Scientist: The target is a restriction endonuclease from the Terrabacteria group, possibly one domain of it: MGLFSKKKKDIHFEIVTGNDFEHIIAYYFQLTGAKKVEVSPPSNDGGKDVVFYEKKKKYIVECKKYTSQKIGRPKIQQFHSAIINENAAGGIFITTSYFTLAAIEYAQKHSIEIWDKDVLYTKLKKAKMNPRFHF

The starting nanobody, numbered sequentially rather than by an antibody scheme, is: QVQLQESGGGLVQAGGSLRLSCAASGTTDDIYTMGWYRQAPGKEREFVATIYRFGSAKYADSVKGRFTISRDNAKNTVYLQMNSLKPEDTAVYYCAVNLSARLDVPYWGQGTQVTVSS

Modelled complex:
């Protein structure tokens, strides 16, 4: 009886730059079933770092690798504009830090998904990803 | 047109629990956000909780640790588990749904009354 289900082994990453962070985020979405996952080239507009599709709907991701600086409302507002300009169905702002209250309130009001450090690490752990961040 | 049907409201003693449900119909598109707001008599409607398509949730400070939001994407249904209820939780609870972050006008349910007696 019985196939024994094997768990996927943990994967370890060294995250030195913001670009490294963008790539492990893209890998996370690939592992969790997203389609056409792409890391965007550097952009003067600063509005999206990863693009992916789910059920043919476009989603954009902004990544900020910070030691301790919190993400304020202006960065969320800029990201909101990027969602509109990209004609995306939605977007996710992801950071290794935290958001100010004003940023959280703006994101909630405008249906912008945000992942602070705690949410991020929980999701990476569930995916068996073990990043080591260098700041 | 998206239709929202809330259920699970009622009368409960302080310290008790209730589970609210809201089923969305009338669309086959993915729903981006689902959430709950509440309005007590004579007060403005206030945020309670939101759950996003990709799994993060946000809560009002007044309900953190007591309320848990979840969603079943296959059923387009959002749930609010309300534990350790207090009289100040008494309100009409409204389901709110956004189909996209591009359009900032949610669909609203008709509301369900939650009454917490002391």
């Amino acid at each position: 009886m019985g196939l024994f289900s094997k768990k996927k082994k943990d994967i370890h990453f060294e995250i030195v730059t913001g670009n490294d962070f963008e790539h492990i985020i893209a890998y996370y979405f690939q592992l969790t079933g997203a389609k056409k996952v792409e890391v965007s080239p550097p952009s003067n507009d600063g509005g999206k770092d990863v693009v992916f599709y789910e059920k043919k709907k476009k989603y954009i991701v902004e990544c900020k690798k910070y030691t301790s600086q919190k993400i304020g409302r202006p960065k969320i507002q800029q990201f909101h504009s990027a969602i509109i300009n990209e004609n995306a169905a939605g977007g996710i702002f992801i950071t290794t830090s935290y958001f100010t209250l004003a940023a959280i309130e703006y994101a909630q009001k405008h249906s912008i998904e945000i992942w602070d450090k705690d949410v991020l690490y929980t999701k990476l752990k569930k995916a068996k990803m073990n990043p080591r961040f260098h700041f | 047109q998206v239709q929202l049907q809330e259920s699970g409201g009622g009368l409960v003693q302080a310290g008790g629990s209730l589970r609210l449900s809201c089923a969305a119909s009338g669309t086959t598109d993915d729903i981006y956000t689902m959430g709950w707001y509440r309005q007590a008599p004579g007060k403005e409607r206030e945020f309670v909780a939101t759950i996003y398509r990709f799994g993060s949730a946000k809560y009002a400070d007044s309900v953190k640790g007591r309320f848990t939001i979840s969603r079943d994407n296959a059923k387009n249904t959002v749930y609010l588990q309300m534990n350790s209820l207090k009289p100040e939780d008494t309100a009409v609870y409204y389901c709110a749904v956004n189909l996209s972050a591009r359009l900032d006008v949610p669909y609203w349910g008709q509301g369900t009354q939650v009454t917490v007696s002391s």

Colleague: All structures and effects here are computed predictions, plausible but not confirmed by measurement.

Scientist: What do Y52I, G55H and S56W do together in CDR2?

Colleague: They are predicted to weaken binding. In the starting design, our incumbent, Tyr52 lies against target Ser111, Ile112 and Glu113 and hydrogen-bonds to the Ile112 backbone. Binder Gly55 and Ser56 both hydrogen-bond to target Glu113. The variant has no reliable pose, so crowding of this network is only a guess, and no single edit can be blamed.

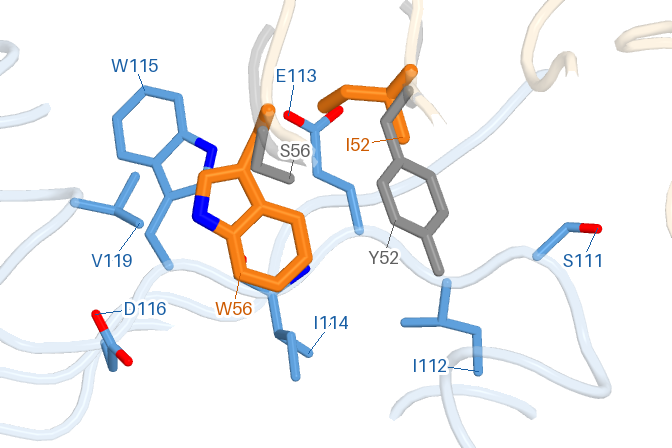
S56W and Y52I are overlaid on the incumbent's pose near target Ser111, Ile112 and Glu113, with old side chains gray, new ones orange and target residues blue. These views use one predicted model apiece and draw its polar contacts as dashes; a bond that most other predictions lack is treated as absent in the text.

Scientist: How about Y32S, S56R and A101T, one in each CDR?

Colleague: That variant is a poorer predicted binder, and its placement is uncertain. Binder Tyr32 rests on target Tyr59, Gly90 and Ser111 and hydrogen-bonds to the Gly91 backbone, a reach serine probably lacks. But the edits may also disturb the bonds from binder Ser56 to target Glu113 and from the binder's Ala101 backbone to target Ala89.

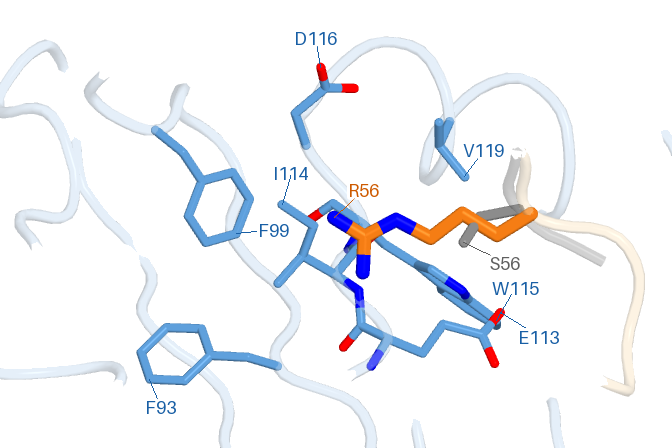
S56R is superimposed on the incumbent's pose beside target Glu113, Ile114 and Trp115.

Scientist: And R53W alone, in CDR2?

Colleague: It gives a predicted loss. Binder Arg53 forms a salt bridge with Glu54 on a target strand, although it also sits near the positive target Lys55. Tryptophan removes both attraction and repulsion, and no dependable pose emerges. I infer that the salt bridge outweighs the repulsion.

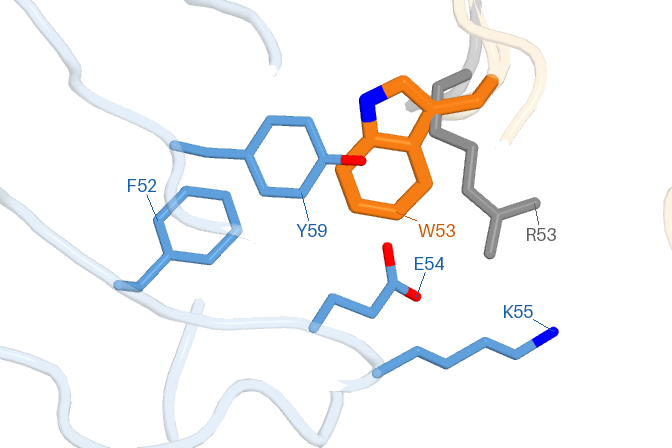
R53W is overlaid on the incumbent's pose near target Glu54, Lys55 and Tyr59.

Scientist: What does F54Y do next door?

Colleague: Predicted binding weakens. Binder Phe54 nestles among target Phe52, Glu54, Tyr59 and Ile92, while its backbone hydrogen-bonds to target Glu113 and Lys123. The variant cannot be placed reliably, but this largely hydrophobic patch may have no room or partner for an added hydroxyl.

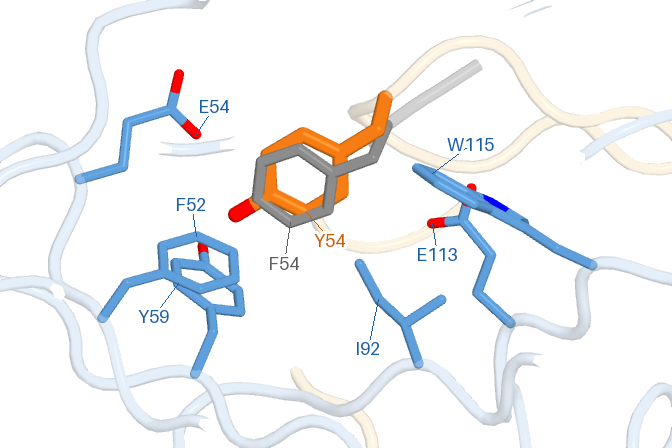
F54Y is set on the incumbent's pose among target Phe52, Tyr59 and Ile92.

Scientist: What about Y52N?

Colleague: This is a poorer predicted binder, with no settled pose. Asparagine can hydrogen-bond, but it probably cannot cover target Ser111 through Glu113 as the tyrosine ring does.

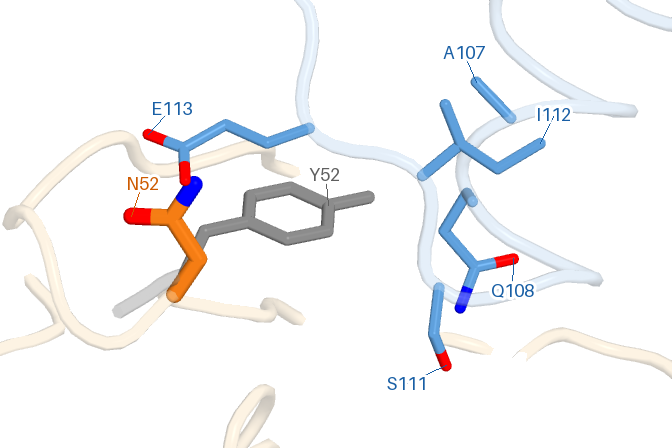
Y52N is overlaid on the incumbent's pose beside target Ser111, Ile112 and Glu113.

Scientist: How do D29S, A57P and A101S fare, spread across the CDRs?

Colleague: Together they bring a predicted loss. Binder Asp29 only grazes target Lys57, binder Ala57 has no lasting contact, and binder Ala101 holds target Ala89 through its backbone. These contacts don't explain the result, and the new pose is unreliable. Proline might distort CDR2, but it isn't tested separately.

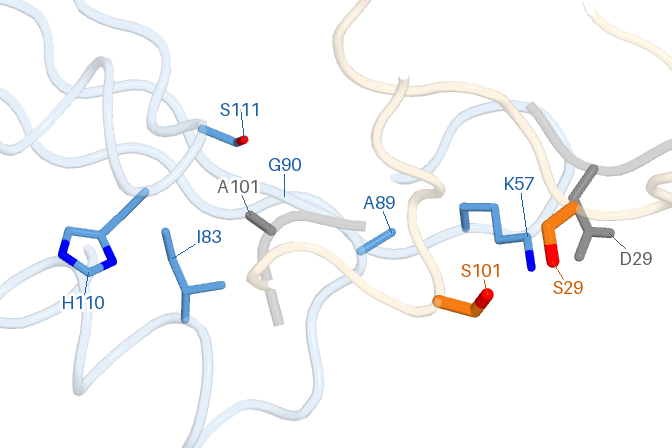
A101S and D29S are superimposed on the incumbent's pose with target Ala89 and Lys57.

Scientist: And Y32H in CDR1 with Y52R and G55L in CDR2?

Colleague: They are predicted to weaken binding, leaving no trustworthy pose. The binder loses both tyrosines that hydrogen-bond to the target backbone, at Gly91 and Ile112. Leucine also adds bulk where binder Gly55 meets target Glu113. Any of these could contribute.

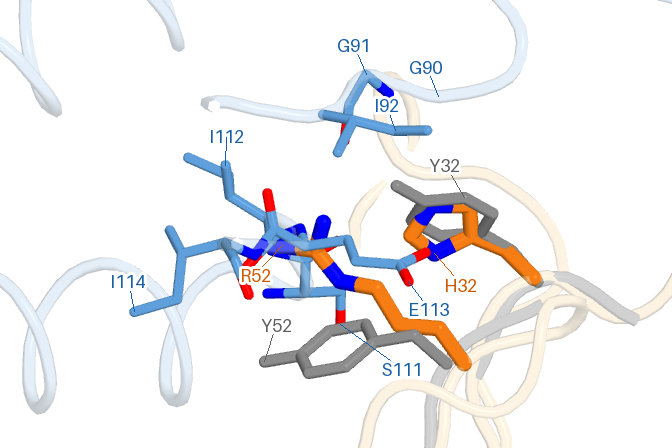
Y32H and Y52R are overlaid on the incumbent's pose near target Gly91, Ile112 and Glu113.

Scientist: What happens with F54I?

Colleague: It makes a poorer predicted binder whose position is unresolved. Isoleucine is hydrophobic, but short and branched. Together with the tyrosine result, this suggests that the patch around target Phe52, Tyr59 and Ile92 prefers a flat, nonpolar ring.

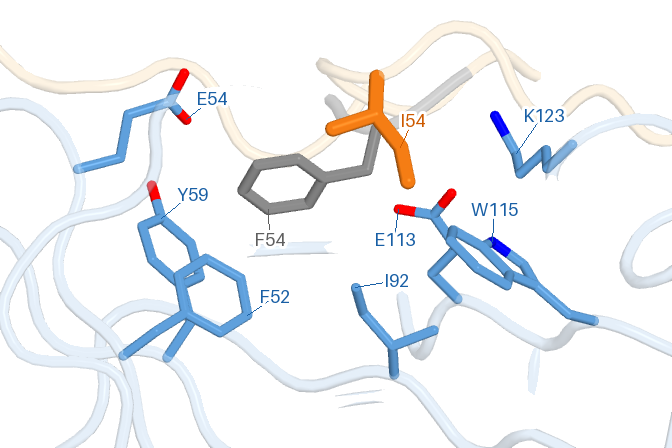
F54I is set on the incumbent's pose among target Phe52, Tyr59 and Ile92.

Scientist: What of T50V and F54V in CDR2, plus D104T in CDR3?

Colleague: The outcome is a predicted loss, without a dependable pose. Removing the binder's Phe54 ring is a plausible cause, given the single edits there. However, binder Asp104 hydrogen-bonds to target His110 and binder Thr50 brushes target Gln108, so those edits may matter too.

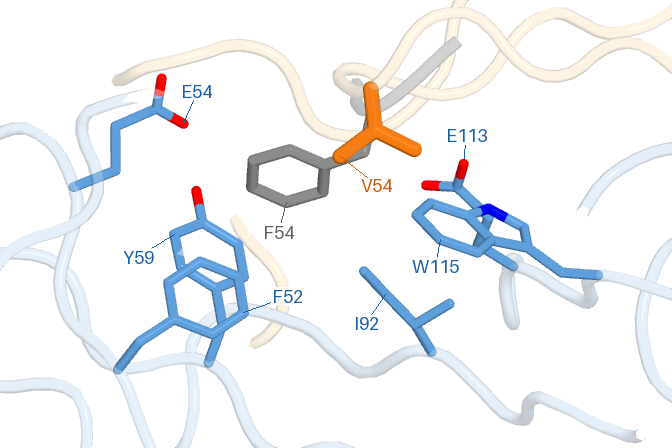
F54V is overlaid on the incumbent's pose near target Phe52, Tyr59 and Ile92.

Scientist: How does K58L in CDR2 fare?

Colleague: It is predicted to strengthen binding greatly, and this variant becomes the incumbent. Binder Lys58 leans on target Ile114. Leucine keeps that strand contact and adds Ile104 and Gln108 on a target helix, while binder Tyr52 gains a hydrogen bond to the target's Ala107 backbone. A surface flanked by isoleucines probably suits a nonpolar side chain better than a charged one, which is costly to bury.

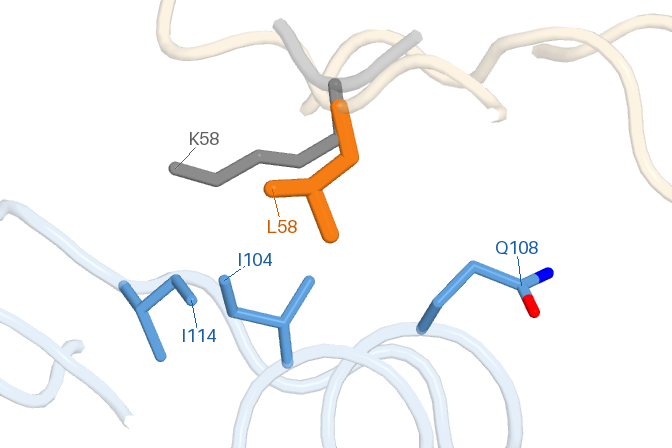
K58L is shown with target Ile104, Gln108 and Ile114.

Scientist: With Leu58 kept in the binder, what does D104H do?

Colleague: It yields a predicted loss. Binder Asp104 touches and hydrogen-bonds to target His110. Histidine instead bonds to target Ser111 and the Lys109 backbone. The new bonds apparently don't compensate, perhaps because a carboxylate is a better partner for the target's histidine.

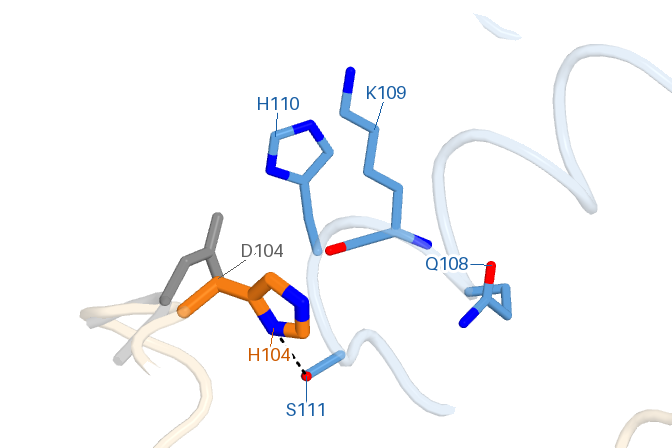
D104H is shown beside target Lys109, His110 and Ser111.

Scientist: And A57T in CDR2 with S100G and A101D in CDR3?

Colleague: That is a better predicted binder, and all three edits join the incumbent. Neither Thr57 nor Asp101 of the binder makes a persistent contact, and its Gly100 only skims target Ala88 and Ala89. The hydrogen bonds from binder positions 100 and 101 to Ala89 disappear. So does the packing of binder Tyr32 and Thr33 against target Ser111, and of binder Arg102 against target Asn87.

In exchange, binder Tyr32 contacts and hydrogen-bonds to target Glu113, and the binder's Leu103 backbone bonds to target Ser111. The loops may be settling into a better fit, though no one edit can take the credit.

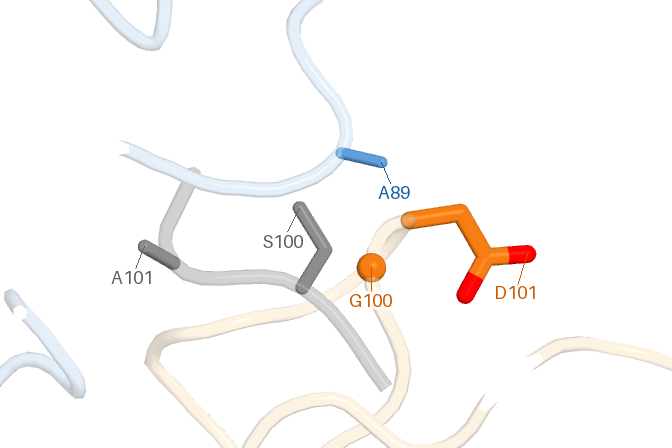
A101D and S100G are shown near target Ala89, with the previous binder overlaid on the new pose.

Scientist: What does R53F do on that background?

Colleague: It causes a large predicted loss. The salt bridge to target Glu54 goes, and phenylalanine makes only glancing contact with target Glu54, Tyr59 and Glu113. Binder Asp30 gains contact with target Lys55, but binder Tyr32 loses its hold on Glu113. As with tryptophan, a ring seems a poor substitute for arginine's charge and reach.

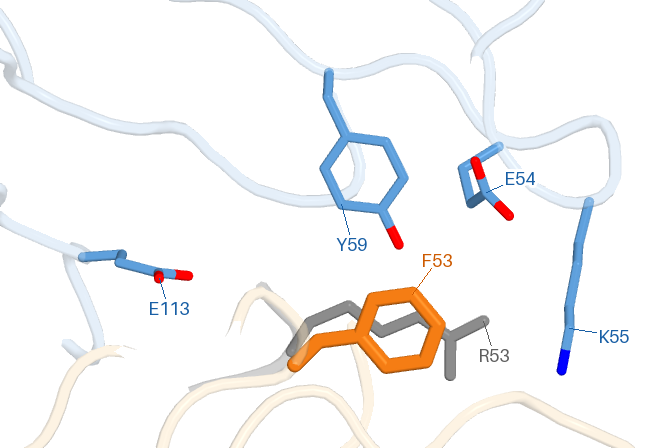
R53F is shown with target Glu54, Lys55, Tyr59 and Glu113.

Scientist: What about Y52E?

Colleague: The variant is a far poorer predicted binder and has no reliable pose. It removes the ring covering target Ser111 through Glu113 and may put a negative charge beside Glu113. Since neutral asparagine also loses here, repulsion is probably only part of the reason.

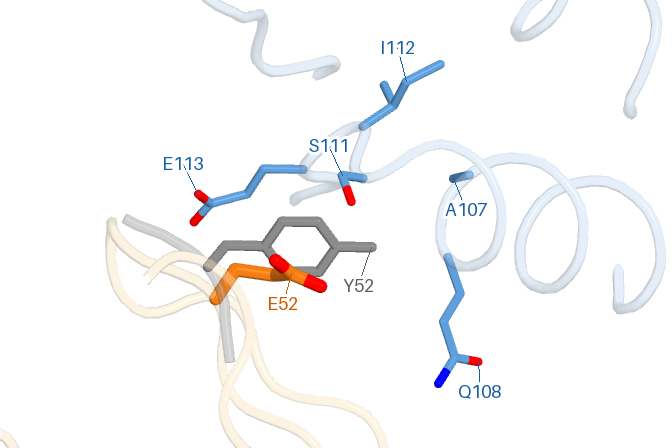
Y52E is shown near target Ser111, Ile112 and Glu113.

Scientist: How do T33S, R53T and D104N do, one per CDR?

Colleague: They are predicted to weaken binding sharply. In the incumbent, binder Thr33 only brushes target Ser111, but binder Arg53 pairs with target Glu54 and binder Asp104 hydrogen-bonds to target His80 and His110. Removing both charges is a plausible cause, though the edits aren't separated and the new contacts are uncertain.

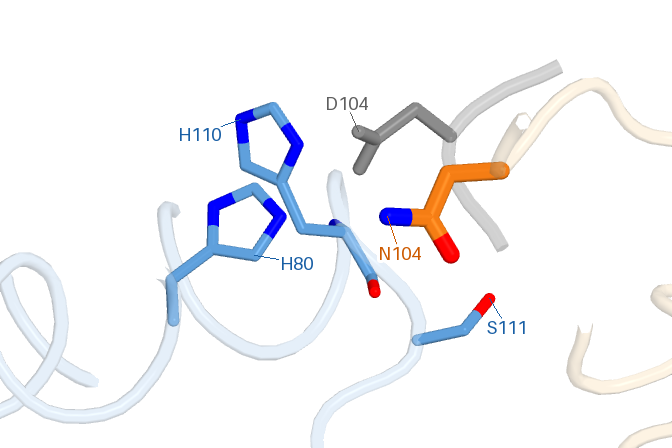
D104N is shown with target His80, His110 and Ser111.

Scientist: And T50N in CDR2?

Colleague: It brings a predicted gain and joins the incumbent. Like threonine, asparagine only grazes target Gln108, so its own contact doesn't explain this. Elsewhere, hydrogen bonds appear from binder Thr33 to target Ser111 and from binder Arg53 to target Tyr59, and binder Asp30 no longer sits close to the like-charged target Glu54. Against that, binder Asp29 loses a salt bridge to target Lys57, and binder Tyr52 loses its bond to the target's Ile112 backbone. The benefit is probably indirect.

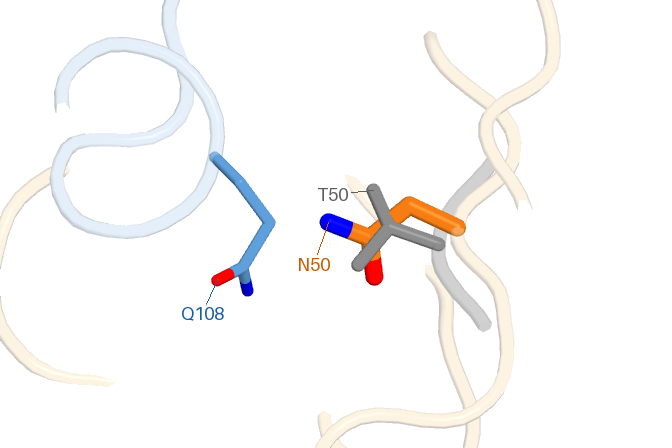
T50N is shown beside target Gln108.

Scientist: Which design is best overall?

Colleague: The one carrying T50N, A57T, K58L, S100G and A101D. It is a far better predicted binder than the start, with a confidently modelled interface: QVQLQESGGGLVQAGGSLRLSCAASGTTDDIYTMGWYRQAPGKEREFVANIYRFGSTLYADSVKGRFTISRDNAKNTVYLQMNSLKPEDTAVYYCAVNLGDRLDVPYWGQGTQVTVSS

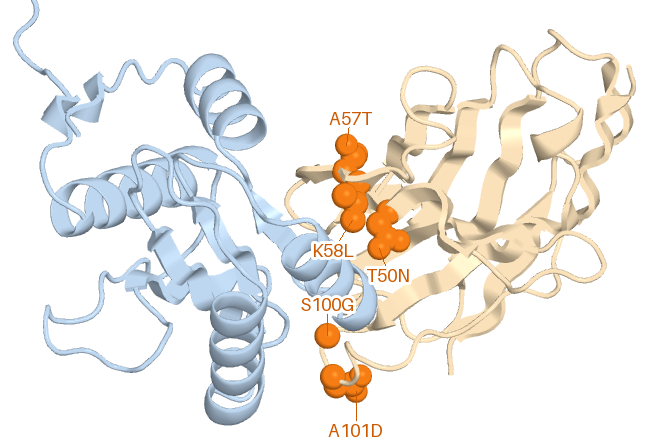
The whole final complex is shown with the target pale blue, the binder pale orange and the side chains that differ from the start as orange spheres.

Scientist: So what does this target want from a binder?

Colleague: The predictions favor an interface centred on CDR2. On the binder, that means a nonpolar Phe54 ring against target Phe52, Tyr59 and Ile92, a Tyr52 ring over target Ser111 and Glu113, and a positive Arg53 for target Glu54. Hydrophobic Leu58, facing target Ile104 and Gln108, gives the clearest predicted gain.

Polar contacts surround that core. Target Glu113 takes hydrogen bonds from binder Tyr32 and the small Gly55 and Ser56, though these are only edited in combinations. Target Ser111 bonds to binder Thr33, Asn98 and the Leu103 backbone. An acidic binder Asp104 suits target His80 and His110, and the binder's framework Tyr37 and Phe47 meet target Gln108.

The predictions disfavor removing the rings at binder positions 52 and 54, adding a hydroxyl at 54, or replacing the charges at 53 and 104. They leave more room for change at binder positions 50, 57, 100 and 101, although not every combination there helps.